Nanobody mutations against a soybean auxin-induced protein

The chemical problem at this site is how to grip a surface made largely of beta strands, where greasy side chains lie among polar and charged ones. Leucine, valine and cysteine offer nonpolar contact, but glutamine, threonine, lysine and arginine sit close by, and covering polar groups without giving them partners costs energy. The target is an auxin-induced protein from Glycine subgenus Soja, possibly a single domain of it, and the binder is a 122-residue nanobody. All structures here, and all verdicts on whether binding rises, falls or holds, come from computation rather than measurement.

Target sequence: MDEDAPPQKRLKAPEVAIKVQMQGIAVVRAVNLTTLDGYDQLVDELEKMFDIKGQLQNKNKWVVLYADDDGDTILVGDEPWPEFCQVVRRILICSSQAVHY

Starting nanobody: QVQLVESGGGVVQAGGSLRLSCAASGSDFITLVTAWYRQAPGNVRRLVAAILGSGTPINYEDSVRGRFTISRDNAENTVSLQMNSLKPEDTAIYYCNVIFLDLTTEQIGSSWGQGTQVTVSS

Predicted complex (target, then binder):
Amino acid sequence: MDEDAPPQKRLKAPEVAIKVQMQGIAVVRAVNLTTLDGYDQLVDELEKMFDIKGQLQNKNKWVVLYADDDGDTILVGDEPWPEFCQVVRRILICSSQAVHY
Amino acid sequence: QVQLVESGGGVVQAGGSLRLSCAASGSDFITLVTAWYRQAPGNVRRLVAAILGSGTPINYEDSVRGRFTISRDNAENTVSLQMNSLKPEDTAIYYCNVIFLDLTTEQIGSSWGQGTQVTVSS
């Protein structure tokens, strides 16, 4: 590919930033998975973008899900990273302890 | 807008069983997480069990592990909590909570049921 192609602003694959939504946060973020090497880096990036460093590792309080092409909602992390990258369309961060009294 | 209908509560002797059900209804949503919470008198509402929209359980409170089973019936869009070997300390109001993606607003929301009383007598 001619490197002069960037003026088109389209990338070779859908480098569509994957929409990332977090429960309780109205602002939707995006992540580019092509810059990441695996789930550890994904978690770090998600924590950075929502300013919740260290918190997503607490799986008793947080669930990270993704939506695939079929509209199914699946837990992030159970499949090989390359397979995940091919199917993910949206990342959803949910709190299993969203309500406290 | 997701509306929840809870059922299955009641009075039962220690050692008995109950099955709670939570049916979610509405238009233009995808269920992400459904959870059961309980609130005993004088206490805060606490998570009991949670399940993904796919039907994979993801959390159980330690005190109910091995006794309670959360499950999902995708055909009926219903989540159940099977409670076996009930103890007096399981006495509480049980609430269903659904976390959903609203397809119209593209926002994550949540809904609560009105609660169903479970009373376990000695």
């Amino acid at each position: 590919m001619d490197e002069d192609a960037p003026p088109q602003k389209r990338l070779k694959a859908p480098e569509v930033a994957i929409k990332v939504q977090m429960q309780g946060i109205a602002v939707v973020r995006a992540v580019n998975l092509t810059t990441l090497d695996g789930y550890d880096q994904l978690v770090d990036e998600l924590e950075k973008m929502f300013d919740i460093k260290g918190q997503l590792q607490n799986k008793n309080k947080w669930v990270v899900l993704y939506a695939d092409d079929d509209g199914d909602t699946i837990l992030v992390g159970d499949e090989p990273w390359p397979e995940f990258c091919q199917v993910v369309r949206r990342i959803l961060i949910c709190s299993s302890q969203a309500v406290h009294y | 807008q997701v509306q929840l209908v809870e059922s299955g509560g009641g009075v039962v002797q220690a050692g008995g069983s109950l099955r709670l059900s939570c049916a979610a209804s509405g238009s233009d949503f995808i269920t992400l997480v459904t959870a059961w919470y309980r609130q005993a008198p004088g206490n805060v509402r606490r998570l009991v069990a949670a399940i993904l929209g796919s039907g994979t359980p993801i959390n159980y409170e330690d005190s109910v592990r091995g006794r309670f089973t959360i499950s999902r019936d995708n055909a009926e869009n219903t989540v159940s909590l099977q409670m076996n070997s009930l103890k007096p300390e399981d006495t509480a109001i049980y609430y269903c909570n659904v976390i959903f993606l609203d397809l119209t607003t593209e926002q994550i929301g949540s809904s609560w049921g009105q609660g169903t009383q479970v009373t376990v007598s000695s």

Numbering runs sequentially along each chain and follows no antibody scheme. In the starting model, the binder's Leu32 in CDR1 lies against target Leu65, Thr73, Leu92 and Cys94. From CDR3, Ile108 meets target Gln21, Met22, Gln23 and Leu92, while Glu106 forms a salt bridge with target Lys19. CDR2 and the framework add further contacts. Mutations are always in the binder, and each variant is compared with the baseline, the best design up to that point.

1. In this binder, Q107G with I108P sharply reduces predicted binding. In CDR3, Gln107 only grazes the target, whereas Ile108 is well seated against the target's Gln21 to Gln23 stretch and Leu92. The variant has no reliable docked arrangement. Glycine loosens a backbone and proline restricts it, so either could disturb the loop, and their effects cannot be separated.

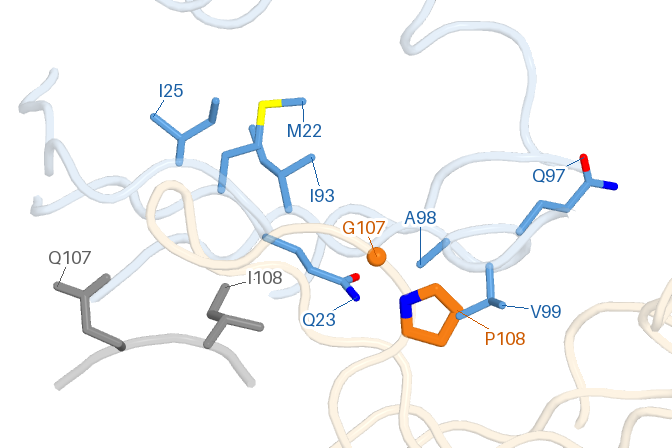
Q107G and I108P laid onto the earlier pose near target Met22, Gln23 and Ile25, with old side chains gray, new ones orange and target residues blue. Dashes in these pictures mark polar contacts in a single prediction; the text counts only contacts that most of the models share.

2. After I58P and N59F in CDR2, modelled binding moves neither up nor down. Ile58 gives up target Val63, and neither new residue holds a lasting contact. The binder shifts, so that its Leu52 trades target Leu65 for Val63 and its Ser54 makes a backbone hydrogen bond with target Thr73. Gains and losses appear to cancel, and the baseline stays.

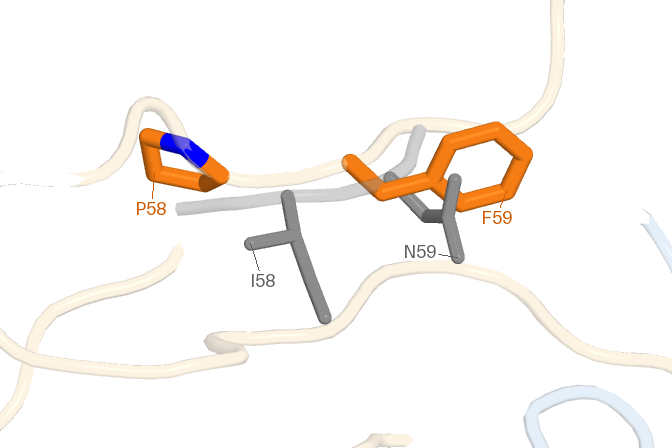
I58P and N59F, with the old binder laid onto the new pose and no target residue close enough to draw.

3. If L101S goes ahead, the baseline is expected to remain the better binder. Leu101 in CDR3 only brushes target Gln21 and Arg90, yet with serine the model cannot place the binder confidently. The leucine may shelter the nonpolar stems of those side chains or support its own loop.

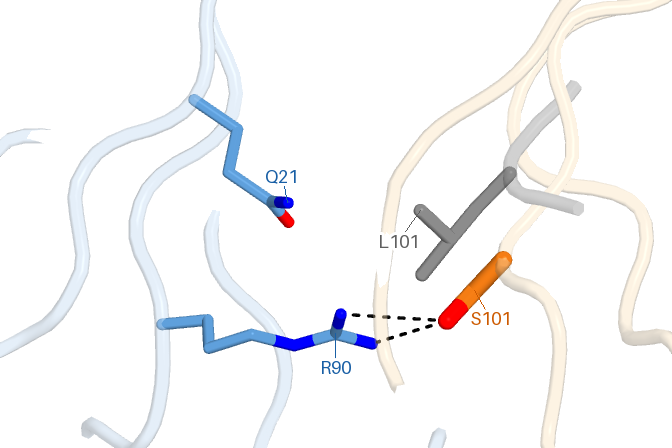
L101S beside target Gln21 and Arg90.

4. If L101M is applied instead, predicted binding stays flat. Methionine keeps the same light touch on target Gln21 and Arg90, although a few contacts elsewhere lapse, including binder Trp112 with target Val99. Taken with the serine, this suggests that nonpolar bulk matters here more than exact shape. Leucine is retained.

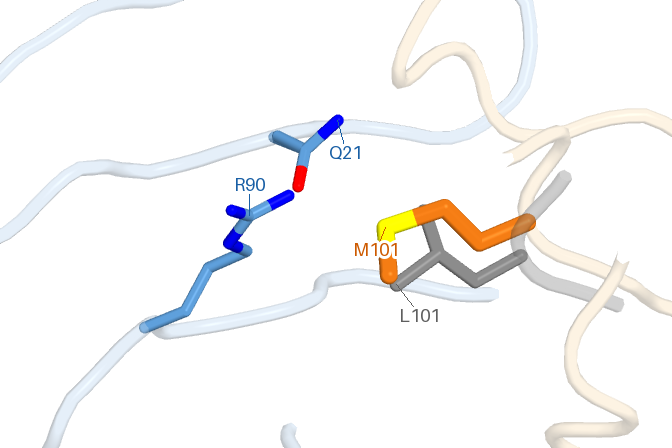
L101M beside target Gln21 and Arg90.

5. With I108V engineered in, the target is predicted to find the nanobody a looser partner. Valine keeps isoleucine's branching but is one carbon shorter, and the fit against target Gln21, Met22, Gln23 and Leu92 gives way to an uncertain pose. That extra reach is probably needed to fill the space.

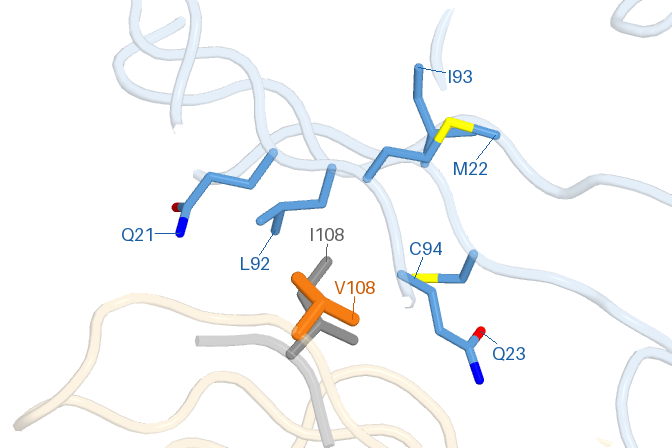
I108V among target Gln21, Met22, Gln23 and Leu92.

6. The computed affinity of the E106Y variant comes out even with the baseline. This CDR3 position loses its salt bridge to target Lys19 but keeps the hydrogen bond from its backbone to target Gln21. The charge pair seems dispensable, perhaps because water competes for it. With nothing gained, glutamate stays.

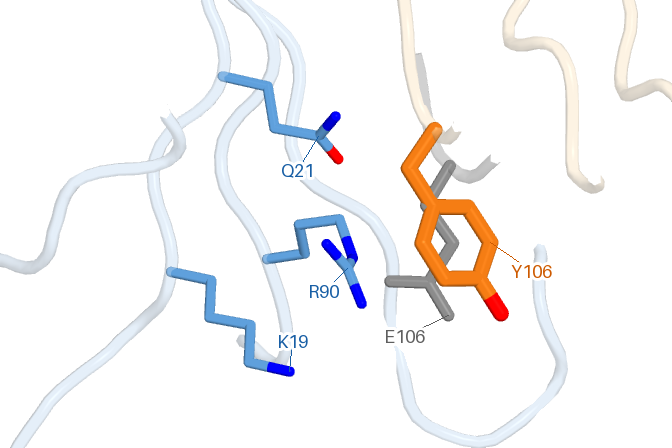
E106Y near target Lys19, Gln21 and Arg90.

7. L32Y in CDR1 greatly reduces predicted binding. Leucine nestles among target Leu65, Thr73, Leu92 and Cys94, while the tyrosine variant finds no dependable pose. A long, rigid ring tipped with a hydroxyl is probably too much for this compact, mostly nonpolar patch.

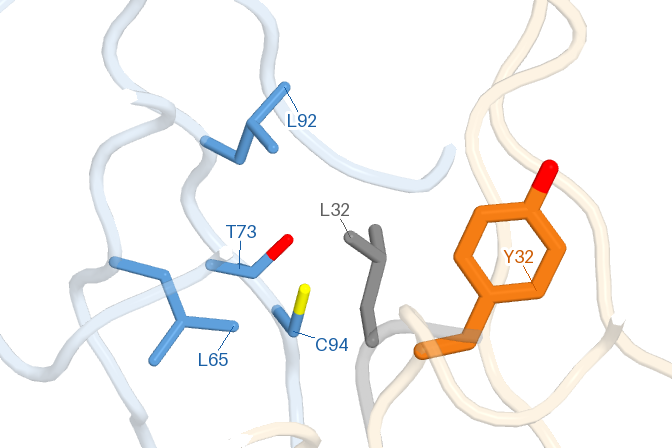
L32Y laid onto the earlier pose, with target Leu65, Thr73, Leu92 and Cys94.

8. After S54Y and I108L together, modelled binding moves downward. Ser54 in CDR2 sits at the margin of target Thr73, and Ile108 holds the target's Gln21 to Gln23 stretch. The variant's placement is too uncertain to read new contacts. Added bulk at 54 or altered branching at 108 could be responsible, and this variant alone cannot say which.

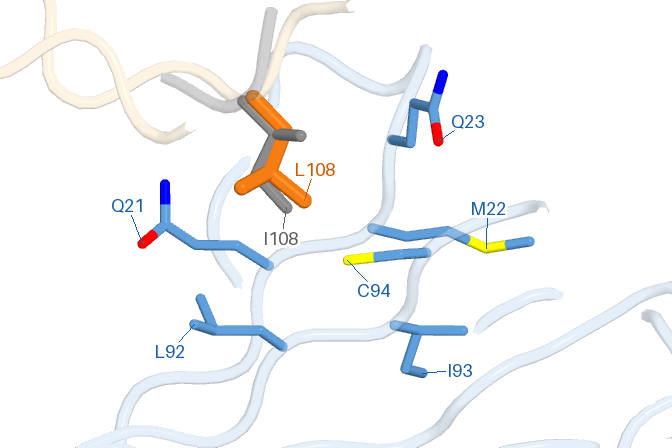
The I108L mutation of this pair, among target Gln21, Met22, Gln23 and Leu92.

9. If I58T and L101T go ahead, the baseline is again expected to bind better. Both put a small polar residue in place of a hydrophobic one, next to target Val63 and near target Gln21 and Arg90 respectively, and no convincing complex results. The loss echoes L101S, but position 58 may share the blame.

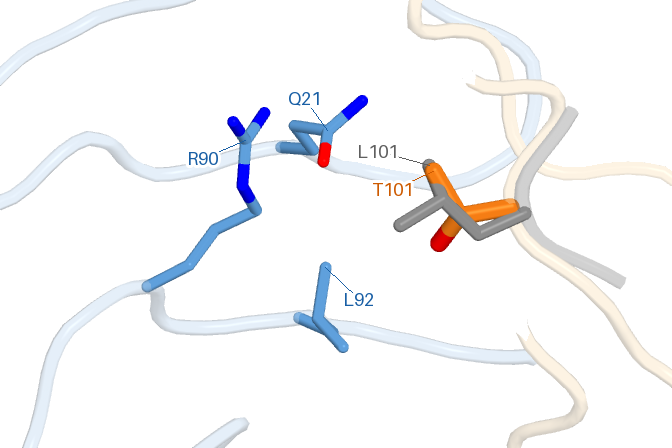
The L101T mutation of this pair, near target Gln21, Arg90 and Leu92.

10. If I108T is applied, predicted binding drops steeply. The contacts with target Gln21, Met22, Gln23 and Leu92 give way to an unsettled pose. Threonine is about the size of valine but swaps a methyl for a hydroxyl, so its larger penalty suggests that polarity costs something beyond the lost length.

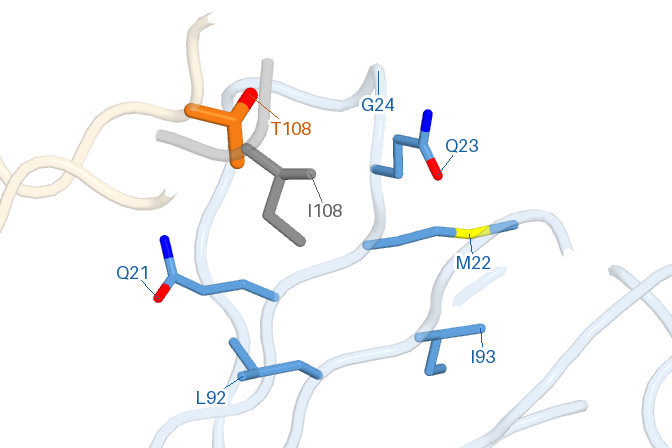
I108T among target Gln21, Met22, Gln23 and Leu92.

11. With L32Q, the target is predicted to find the binder a much looser partner. Again no trustworthy pose replaces leucine's fit against target Leu65, Thr73, Leu92 and Cys94. Glutamine is slimmer than tyrosine, so bulk is unlikely to be the whole story. Burying an amide on this patch probably leaves its hydrogen bonds unsatisfied.

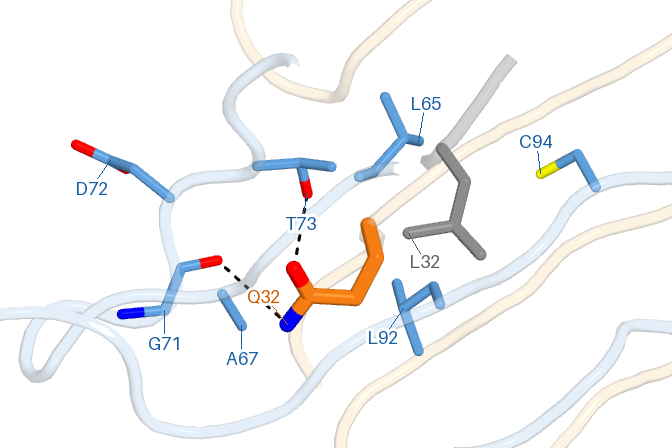
L32Q among target Leu65, Thr73, Leu92 and Cys94.

12. The computed affinity of I108L on its own comes out even, and isoleucine is kept. Leucine still covers target Gln21, Met22 and Gln23, though it lets go of Leu92. A nonpolar side chain of this size seems sufficient, wherever it branches. The loss in variant 8 therefore points to S54Y, alone or in combination.

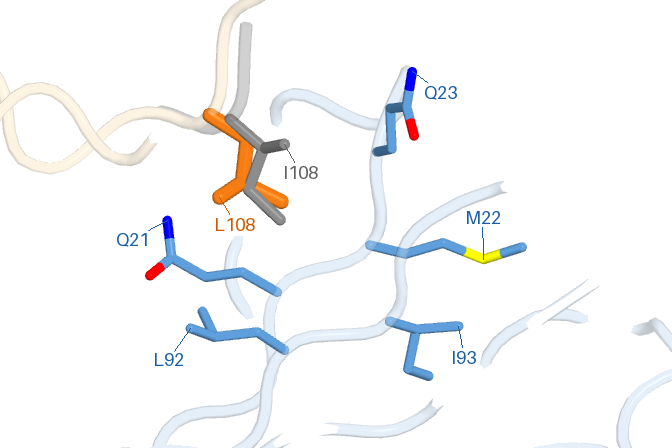
I108L beside target Gln21, Met22, Gln23 and Leu92.

13. In this binder, F100S leaves predicted binding essentially unaltered. Neither phenylalanine nor serine at this CDR3 position stays in touch with the target, which probably explains why so large a chemical change is tolerated. The baseline is unchanged.

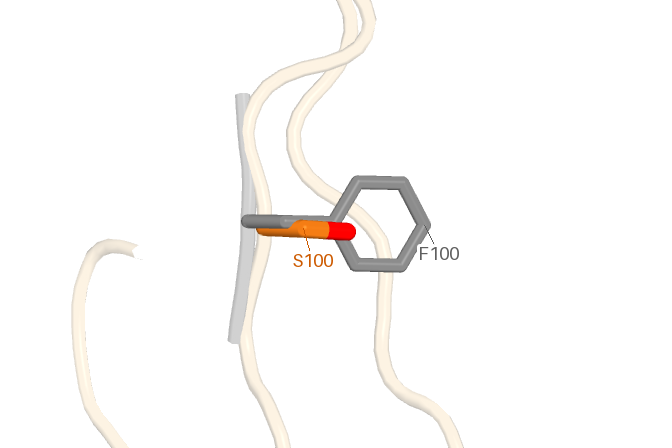
F100S, with no target residue close enough to draw.

14. After L32I, modelled binding moves strongly upward, and this variant becomes the baseline. Isoleucine keeps target Thr73, Leu92 and Cys94, releases Leu65, and adds a hydrogen bond from its backbone to Thr73. The whole pose shifts. Binder Ile30, Leu47 and Leu52 now meet target Gly71, Tyr101 and Ile74 respectively, while binder Tyr37 loses its hydrogen bond to target Ser96 and binder Ile58 leaves target Val63. Unlike tyrosine and glutamine, isoleucine preserves leucine's size and nonpolar character, and its branch near the backbone may seat CDR1 better against the target strand.

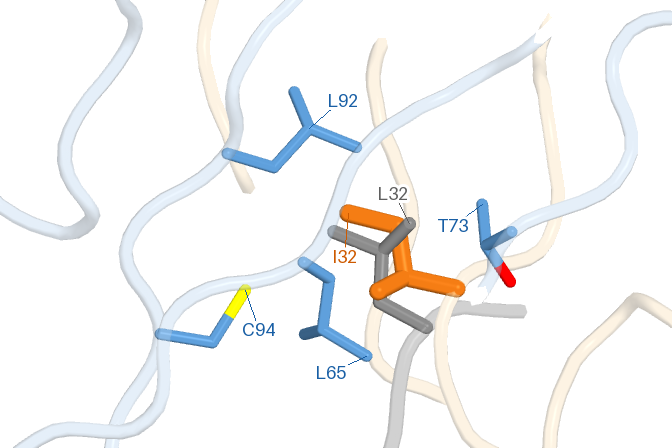
L32I among target Leu65, Thr73, Leu92 and Cys94.

15. If G53Q goes ahead, the new baseline is expected to remain the better binder. The backbone of Gly53 in CDR2 hydrogen bonds to target Thr73, whereas glutamine merely skims that residue. A new bond from binder Tyr37 to the backbone of target Gln97 does not compensate. Having no side chain probably lets glycine make the close approach.

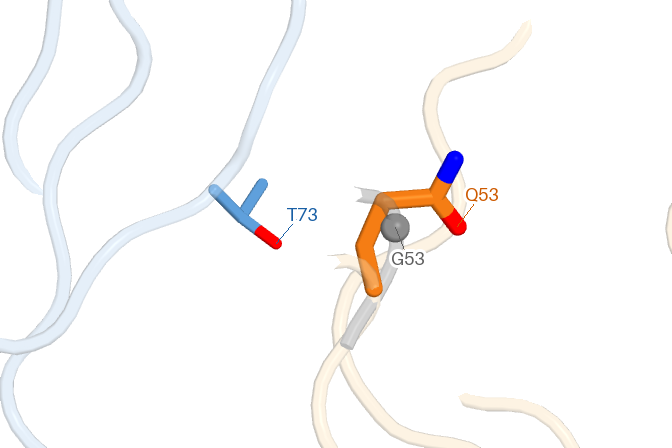
G53Q beside target Thr73.

16. If L103S is applied, predicted binding falls a long way. Leu103 in CDR3 has only a glancing contact with target Arg90, and serine has none that persists. That seems too little to explain the drop, but binder Leu101 also loses target Gln21, Ile108 loses target Cys94, and Leu47 loses target Tyr101. The leucine may help hold CDR3 in its binding shape.

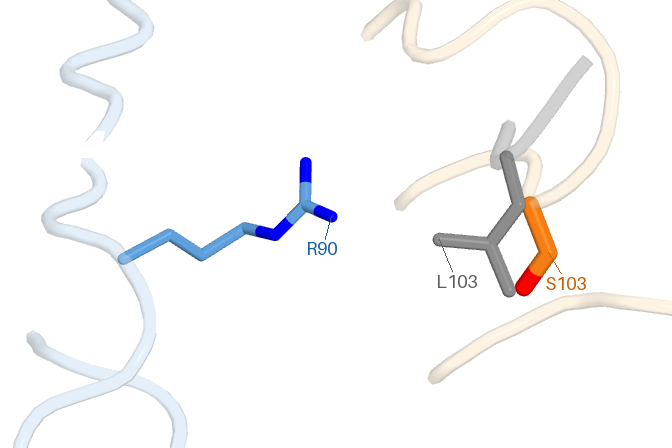
L103S near target Arg90.

17. With F29S in CDR1 and T104D in CDR3, the target is predicted to find the binder a tighter partner, and both are carried forward. Neither position keeps contact with the target before or after. Elsewhere, binder Ile32 gains target Leu65, Ala50 meets target Ala98, and Asn59 hydrogen bonds to the backbone of that alanine. The effect is presumably indirect, and neither mutation can be credited alone.

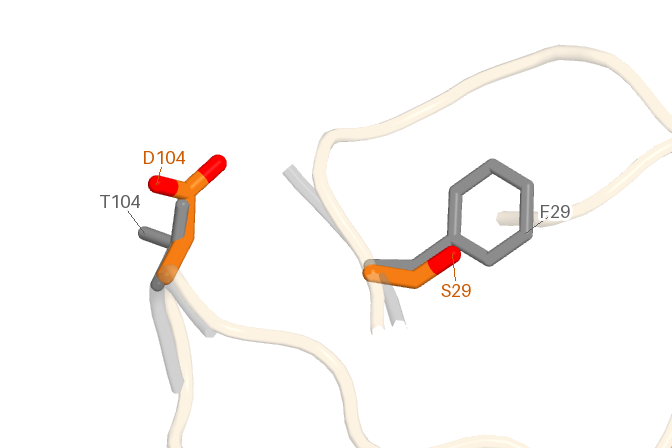
F29S and T104D, with no target residue close enough to draw.

18. The computed affinity of the A35M variant comes out even, so it is not kept. Ala35, at the end of CDR1, hardly reaches target Ala98. Methionine extends to target Val99 and His100, and binder Tyr37 also engages His100. However, binder Leu47 and Ala50 lose target Ala98, and Ile30 loses target Gly71. The longer side chain appears simply to trade one set of contacts for another.

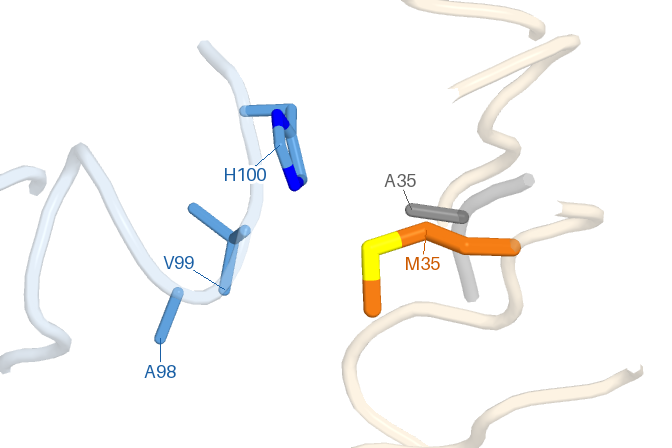
A35M beside target Ala98, Val99 and His100.

19. In this binder, I58V boosts predicted binding and is adopted. By now Ile58 in CDR2 rests against target Val99. Valine keeps that contact and adds a hydrogen bond between its backbone and that of target His100, while binder Asn59 settles against target Ala98 and His100. Trimming one carbon probably lets the chains draw closer. The earlier proline and threonine came with other mutations and were made before the baseline's pose shifted, so they offer no clean comparison.

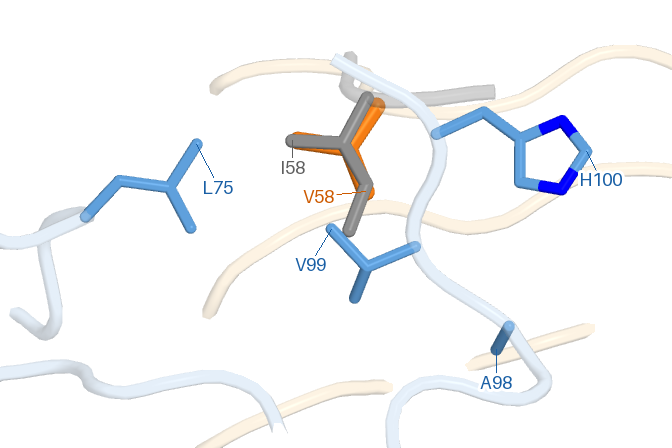
I58V near target Leu75, Ala98, Val99 and His100.

The best design overall is this last variant, carrying F29S, L32I, I58V and T104D. It is predicted to bind far better than the starting nanobody, and its interface is modelled with confidence.

Final nanobody: QVQLVESGGGVVQAGGSLRLSCAASGSDSITIVTAWYRQAPGNVRRLVAAILGSGTPVNYEDSVRGRFTISRDNAENTVSLQMNSLKPEDTAIYYCNVIFLDLDTEQIGSSWGQGTQVTVSS

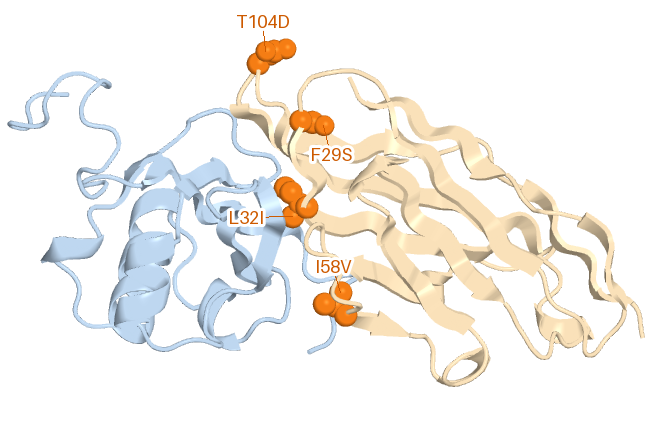
The final complex, with the target pale blue, the binder pale orange and the side chains that differ from the start as orange spheres.

The predictions favor two aliphatic anchors on this target. Binder position 32 covers target Leu65, Thr73, Leu92 and Cys94, and does best with isoleucine. Position 108 lies along target Gln21 to Gln23 and needs a side chain the size of isoleucine or leucine. Around these anchors, the models favor close backbone approaches. Binder residues 31, 32, 53 and 54 hydrogen bond with target Thr73, with glycine preferred at 53, while Val58 and Asn59 hold the target's tail from Ala98 to His100.

In CDR3, the predictions also favor nonpolar bulk at 101 and 103, near target Arg90, however light their contacts may look. Binder Glu106 pairs with target Lys19 and Arg90 in the final model, though its charge was dispensable in the starting pose. Ser29 and Asp104 are favored as a pair, for reasons their own contacts do not reveal. What to avoid is a polar side chain at either anchor, tyrosine at 32, a shorter residue at 108, serine at 101 or 103, and added bulk at 53 or, less certainly, at 54.